# Replacements in a minibinder against a GNAT family N-acetyltransferase

The target is a GNAT family N-acetyltransferase from Lactobacillaceae.

Target sequence: MHIKTLNTQDYLAYKTIRLEALITDPLSFGSTLEEETKRPNEYFKNKVTMTPQHFVMGLYDSDKLVSIAVFTRDNSLKESHKGEITSVYCMNHYRKQGLTTQLLIEVLKKAFSLPDLNIIKLTVLSQNTSAQKLYTKLGFQTYGCEPKSLYDGQQYYDEDLMFIDSSSFQLTQTSNSK

Starting binder sequence: QREEQRKKFRKFLKIFLDDNFDDGNDPADVRQAASYLRDGFKRFLERQARRENGDDDDDDDDDDGSSQ

In silico complex, binder last:
């Protein structure tokens, strides 16, 4: 198992795991398989390409990309101390092994190494208690709930809003010494 | 309903293959990617069937960590 930052040449692997995520957990993400299937490969090349404000990290089992997470820094002048983690996914066969936790620790380490970044946010289905427990163990805290955040064509789903600051992340890493 | 899900998946997979063969990727890499997508779909159907039969052991999905 190894973790790396992806770039443009990794776009097919990124596209593949993204589409697989939409097949297996369609409710967990804001876009649909139908929408993303129609997008040109340039869209996926752009999404995976590292910039000063955006990166994708992936966890590999040998040559197989099995878990991803995306970090994006806010570009606006008053909000550039903030970033967001999105597109967190681990293939079902690889779950319950601590791999998502390992990946997110590396994402948070890389993000908080950026100058003047202070707050990282994410959203998660209110009903996804397993994911919320994982984020809480990393030092995230819930600060709100967005009612009727997603609609799947039949019903509405709420999402919890979570954040972590750099000091909370540092304390969590100190507590996990050894 | 499963047959409609399989029909939609086959249509999706054909589009995926066509797009990525046309983009100049190594054909072996495109076939490997398609294999991963087929495996994912198969597991999705197996999980759905277990839930409908009540055989699902309570998998908490604590590593899923899904977010937008």

All structures and changes in binding described here come from computation, not from measurement.

## D62Q

Binder D62, in the acidic C-terminal tail, rests against target S130. With glutamine in its place, would the binder hold the target more firmly?

Prediction: No, about as firmly as before. The starting sequence remains the working design.

Q62 only grazes target S130 and A131. Elsewhere, binder R43 gains a hydrogen bond to target H93, and binder R47 one to the backbone of target T24, with no net benefit. The negative charge at position 62 seems dispensable.

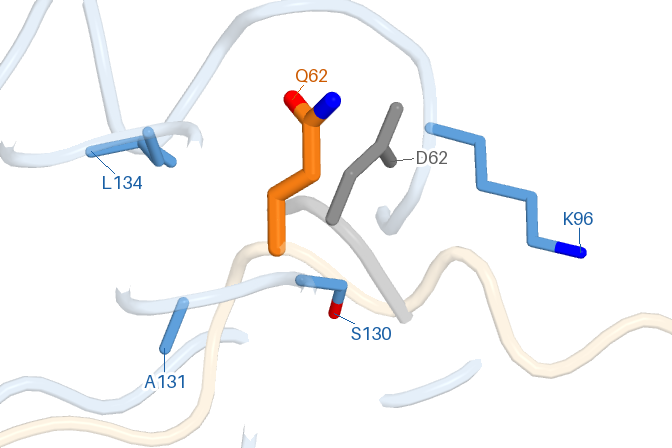
D62Q beside target K96, S130, A131 and L134, with the old side chain gray, the new one orange and target residues blue. These views use one predicted model apiece and draw its polar contacts as dashes; the text counts only contacts that most of the models share.

## G40Q

Binder G40, in helix 2, lies just within reach of target E20, I23 and T24. Should G40Q be a priority when choosing binders to make?

Prediction: No, give it lower priority; binding falls.

Q40 presses against target E20. Binder Y36 also moves to E20, leaving target T16 and K64, and binder F12 loses target I23. Having no side chain, glycine probably lets the helix sit close to the target, whereas glutamine disturbs the neighboring packing.

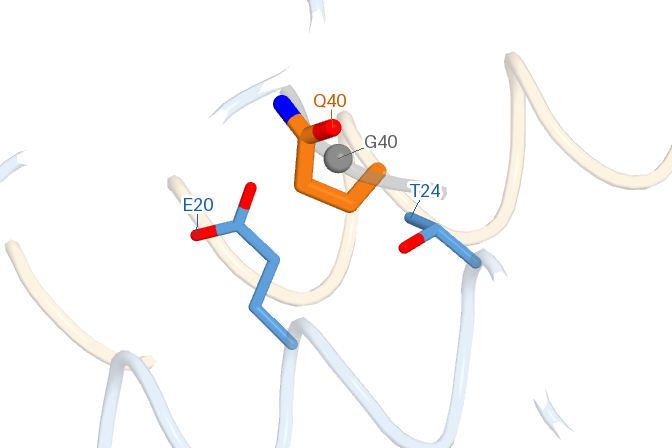
G40Q with target E20 and T24.

## D59E

In the binder's tail, D59 brushes target K96. Does lengthening it to glutamate cost any binding?

Prediction: No cost; binding holds. The replacement is not carried forward.

E59 forms a hydrogen bond to target K96 through its backbone. The charge is unchanged, and such a bond may be worth little in a presumably flexible tail.

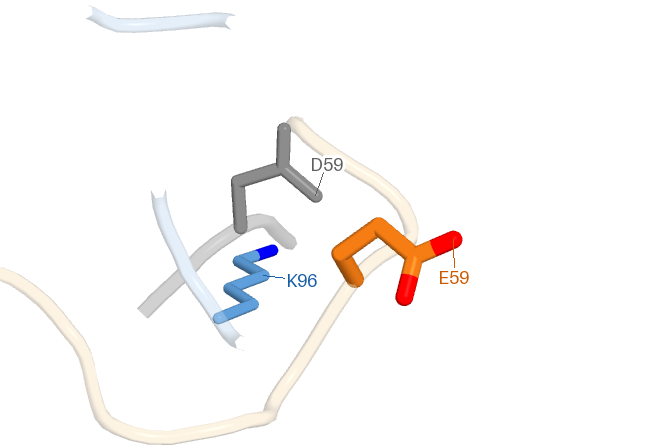
D59E with target K96.

## S66R

Binder S66, near the tail's end, lightly touches target residues including F29, V88 and Y135. Is binding diminished in the S66R mutant?

Prediction: No, it is undiminished, though no better, so serine stays.

R66 lies against target L150. Exchanging several glancing contacts for this one appears to be an even trade.

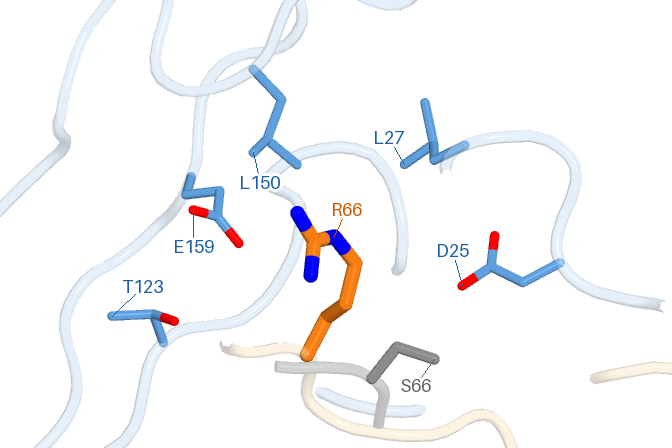
S66R with target D25, L27, T123, L150 and E159, the old binder overlaid on the new pose.

## R43P

Binder R43, in helix 2, leans on target H93. True or false: relative to the working design, R43P would favor binding.

Prediction: False; it would strongly disfavor binding.

P43 makes no lasting contact, and binder R47, a turn along the helix, loses its salt bridge to target D25. Proline cannot donate a helical backbone hydrogen bond, so it probably distorts this segment as well as removing a contact.

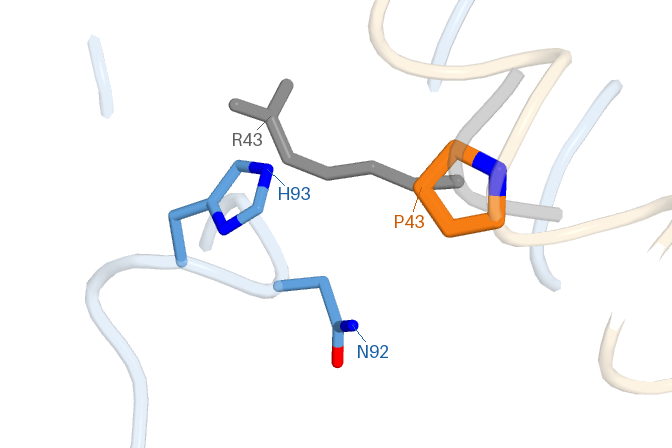
R43P with target N92 and H93.

## D59R

This replacement reverses the charge of binder D59, which skims target K96. How does D59R alter recognition of the target?

Prediction: Recognition is essentially unchanged, and the working design keeps aspartate.

R59 finds no stable partner. Since aspartate, glutamate and arginine fare alike, the charge here seems to matter little.

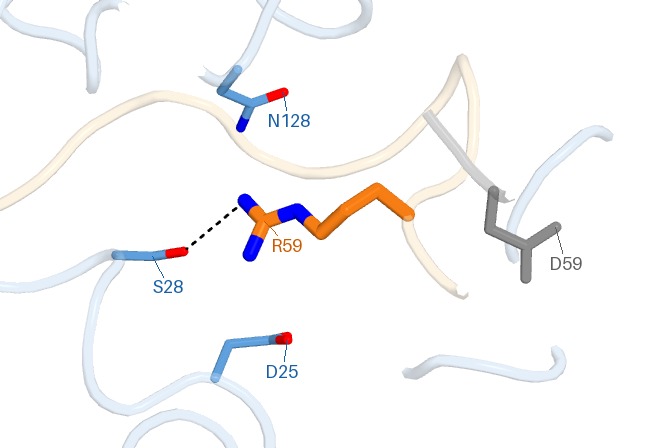
D59R with target D25, S28 and N128, the old binder overlaid on the new pose.

## L37H+D62Y

Binder L37, in helix 2, nestles among target T16, L19 and E20, while binder D62 meets target S130. Had the binder carried L37H+D62Y, would it hold on more firmly?

Prediction: No, far less firmly.

The mutant cannot be placed reliably on the target, so its contacts offer no explanation. Polar histidine in a site that suits leucine is a plausible cause, but its effect cannot be separated from that of D62Y.

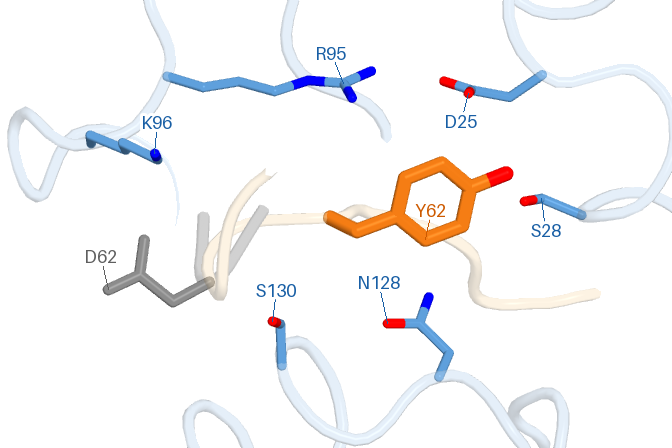
D62Y with target D25, S28, R95, K96, N128 and S130, the mutant overlaid on the earlier design's pose.

## R43W

Here a large aromatic side chain replaces binder R43, the helix 2 neighbor of target H93. Does R43W deserve priority among binders to make?

Prediction: Yes, prioritize it; binding rises. This mutant becomes the working design.

W43 settles against target T24 and N92, and binder R47 gains a hydrogen bond to the backbone of T24. The broad ring probably helps by spanning two parts of the target while, unlike proline, preserving the helix. The R47 bond also appears with D62Q, so it is unlikely to explain the gain alone.

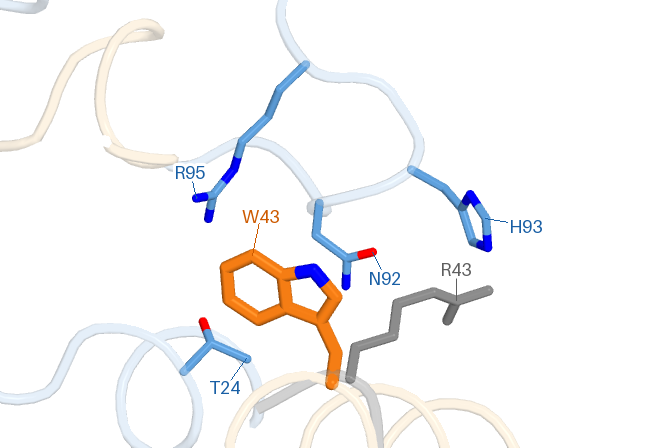
R43W with target T24, N92, H93 and R95.

## F44I+D63Y

Binder F44, in helix 2, covers target T24, and binder D63, in the tail, grazes target R95, K96 and L134. Does F44I+D63Y cost us any binding?

Prediction: Yes, binding weakens.

I44 still meets target T24, and Y63 lies against target D25, Y89 and R95. However, binder F41 loses target I23, and binder R47 and S67 lose hydrogen bonds to the backbones of target T24 and S87, respectively. These losses may outweigh the new packing, and either replacement could be responsible.

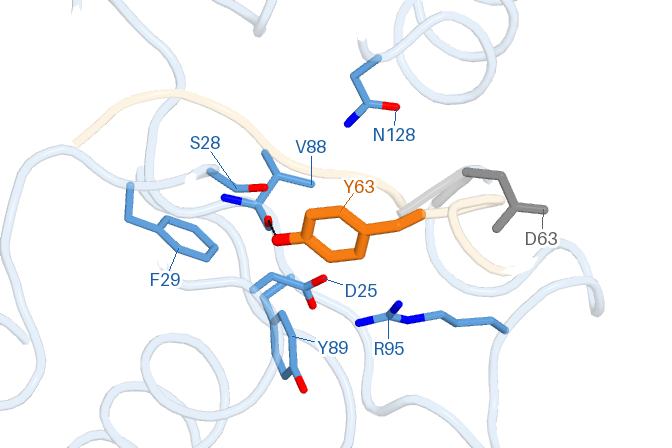
D63Y with target D25, S28, F29, V88, Y89, R95 and N128.

## F44E

This time binder F44, over target T24, is replaced alone, by an acid. Is binding diminished in the F44E mutant?

Prediction: Yes, it is diminished.

E44 keeps the contact, but binder W43 slips off target T24 and touches H93, while binder D64 approaches the like charge of target D25. With both isoleucine and glutamate, merely reaching T24 seems insufficient; the phenyl ring may also support the packing around it.

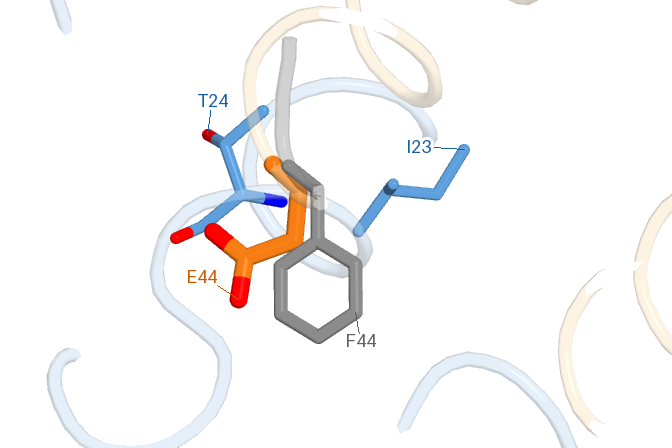
F44E with target I23 and T24.

## Y36T+S67K

In the working design, Y36 of helix 2 contacts target T16, K64 and M91, and S67 of the tail hydrogen-bonds to the backbones of target I85 and S87. True or false: Y36T+S67K would favor binding.

Prediction: False; binding would be about the same. Neither replacement is kept.

The smaller T36 retains only target T16. K67 gains a hydrogen bond to target S149 and a salt bridge to target E159, but binder Q68 loses E159 and binder F9 loses target I23. Gains and losses may cancel.

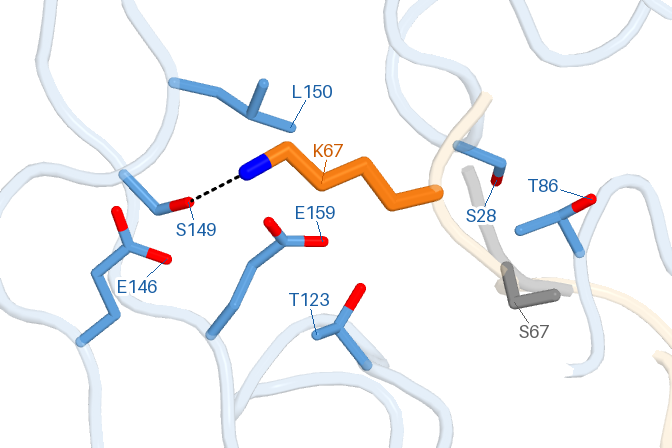
S67K with target S28, T86, T123, E146, S149, L150 and E159.

## F9I+G40M

Binder F9, in helix 1, sits against target I23, and binder G40 lies close to target E20, I23 and T24. How does F9I+G40M change recognition?

Prediction: Recognition worsens greatly.

I9 has no steady contact. M40 presses on target E20, and binder Y36 shifts from target T16 and K64 to E20. The same shift with G40Q suggests crowding at position 40, although the loss of the F9 ring may add to the damage.

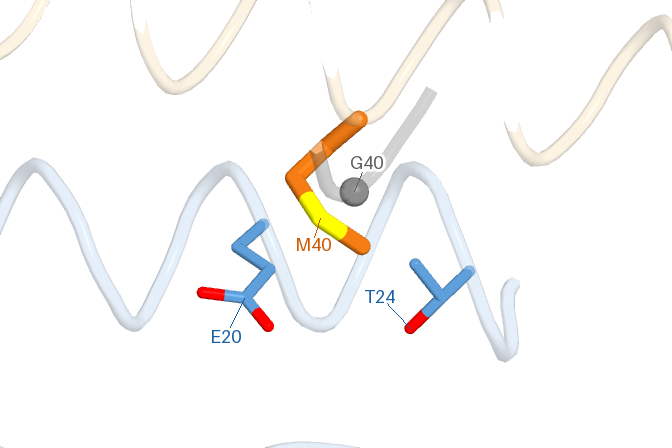
G40M with target E20 and T24.

## L37M

Binder L37 fits against target T16, L19 and E20. Would methionine, also hydrophobic but unbranched, give a firmer hold?

Prediction: No, the hold is less firm.

M37 keeps target T16 and L19 but trades E20 for I23. Hydrophobic character alone seems not to be enough: leucine's compact branch may fill this site better, with less flexibility to give up.

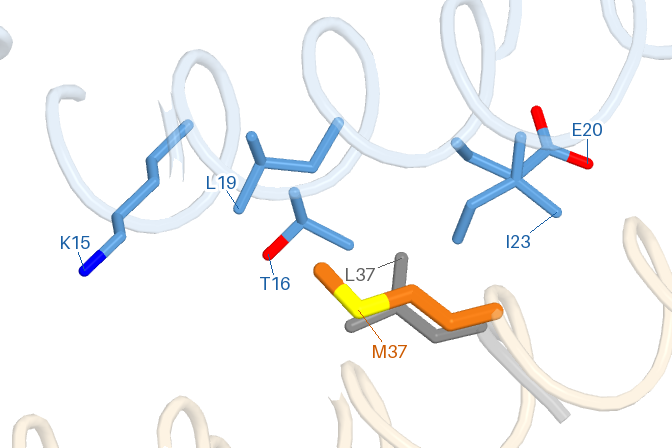
L37M with target K15, T16, L19, E20 and I23.

## K8I+D62N

Binder K8, in helix 1, has no regular target partner, and binder D62 now just brushes target R95. Should K8I+D62N move up the queue of binders to make?

Prediction: There is no particular reason; binding is about unchanged, and the pair is left behind.

I8 likewise makes no steady contact, and N62 only skims target D25, R95 and N128. Both positions appear peripheral, which would explain why removing their charges does so little.

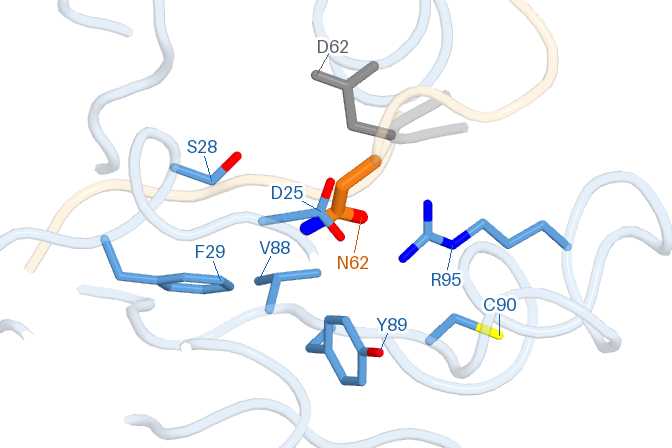
D62N with target D25, S28, F29, V88, Y89, C90 and R95.

## F16Y

Binder F16, in helix 1, lies across target K15 and L19. Does adding a hydroxyl through F16Y cost anything in binding?

Prediction: No cost; binding holds. Phenylalanine stays in the working design.

Y16 preserves the ring's packing and hydrogen-bonds to target T16, while binder Y36 loses its contact with that threonine. The new bond may only repay this loss and the cost of taking the hydroxyl out of water.

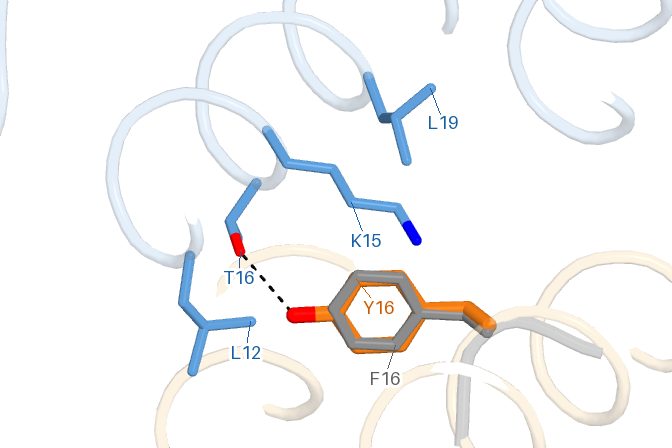
F16Y with target L12, K15, T16 and L19.

## S67A+Q68R

At the binder's tip, S67 hydrogen-bonds to the backbones of target I85 and S87, and Q68 touches target F29 and hydrogen-bonds to target E159. Is binding diminished in the S67A+Q68R mutant?

Prediction: No; it is enhanced. Both replacements join R43W in the working design.

A67 tucks against target V88 and Y135 and pairs its backbone with those of target S87 and V88. R68 lies along target T123, bonds backbone to backbone with target S87 and T123, and forms a salt bridge with target E159. Strand-like pairing and complementary charge probably anchor the tip, though neither replacement can be credited alone.

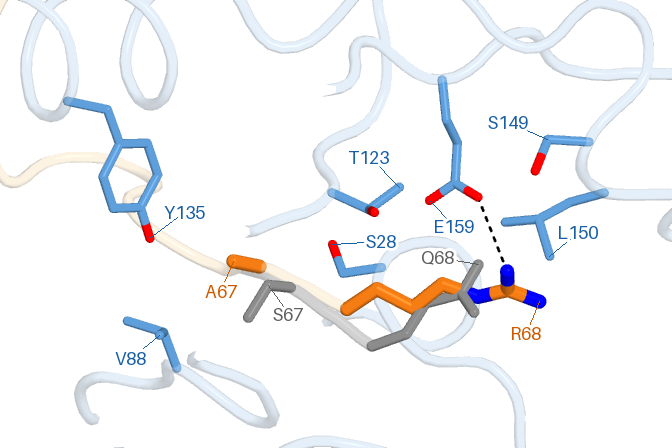
S67A+Q68R with target S28, V88, T123, Y135, S149, L150 and E159.

## I15R+Y36R

Binder I15, in helix 1, meets target T37, and binder Y36 rests on target T16 and K64. True or false: compared with the working design, I15R+Y36R would favor binding.

Prediction: False; binding would be largely unaffected, so the pair is not adopted.

R15 reaches target T37 and K38. R36 contacts target M91, forms a salt bridge with target E20 and hydrogen-bonds to the backbone of target L65. Ordering long side chains and stripping water from their charges may offset these gains.

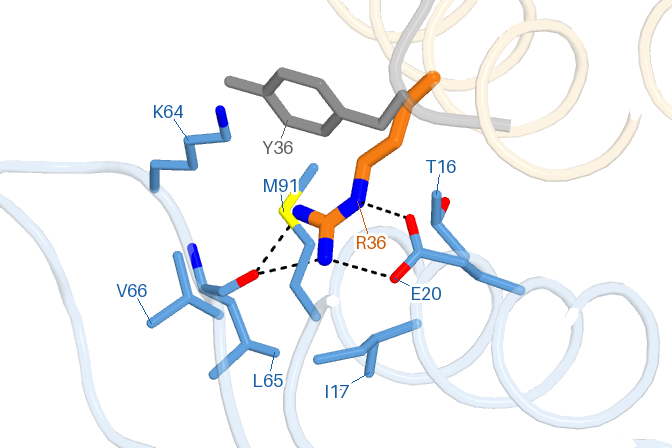
Y36R with target T16, I17, E20, K64, L65, V66 and M91.

## L37Y

A bulky aromatic side chain now replaces binder L37 amid target T16, L19 and E20. What does L37Y do to recognition?

Prediction: Recognition becomes far worse.

Y37 keeps those partners, adds target I23 and hydrogen-bonds to the backbone of target T16. Yet in helix 1, binder F16, N20 and D23 lose their packing against target L19, L12 and N41, respectively. The ring probably gains its own contacts by wedging the neighboring helix away.

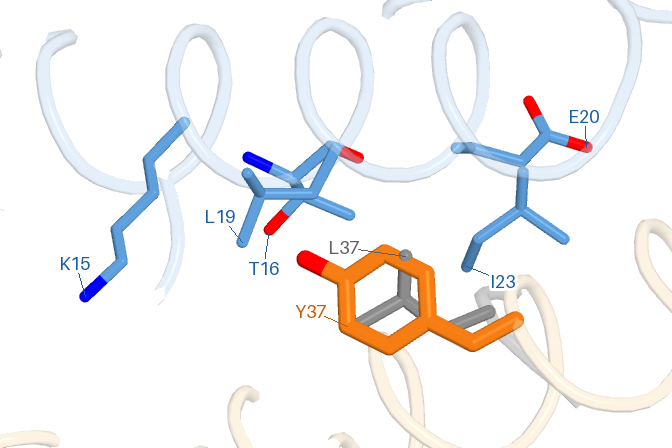
L37Y with target K15, T16, L19, E20 and I23.

## R43W+S67A+Q68R

The best design overall carries R43W+S67A+Q68R. It is predicted to bind better than the starting design, and its interface is modelled with confidence.

Final binder sequence: QREEQRKKFRKFLKIFLDDNFDDGNDPADVRQAASYLRDGFKWFLERQARRENGDDDDDDDDDDGSAR

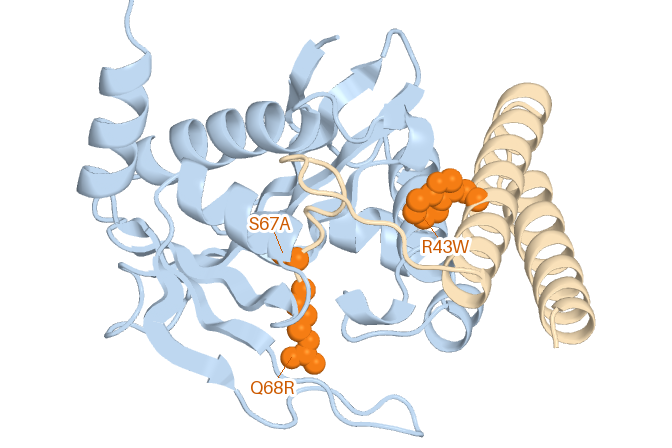
The whole final complex, with the target pale blue, the binder pale orange and the side chains of R43W+S67A+Q68R as orange spheres.

## What this target wants from a binder

The predictions favor a closely fitted hydrophobic face, formed by binder F9, F12, F16, L37, F41 and F44, against the target helix bearing T16, L19, I23 and T24. Within it they prefer leucine at 37, glycine at 40 and phenylalanine at 44, and accept phenylalanine or tyrosine at 16. Tryptophan at 43 extends this face to target N92.

Polar contacts flank the modelled core, though no mutant tests them directly: binder N20, D23 and N25 engage the patch of target Y11, N41 and K45, and binder R47 pairs with target D25. At the tip, the predictions favor small A67 together with basic R68, which pair with the target's strands and reach its E159.

They disfavor proline at binder position 43, long side chains at 40, methionine or tyrosine at 37 and an acid at 44. The replacements tried at 8, 15, 36, 59, 62 and 66 bring no predicted gain, and added contacts tend not to pay when they disturb the packing of the two helices.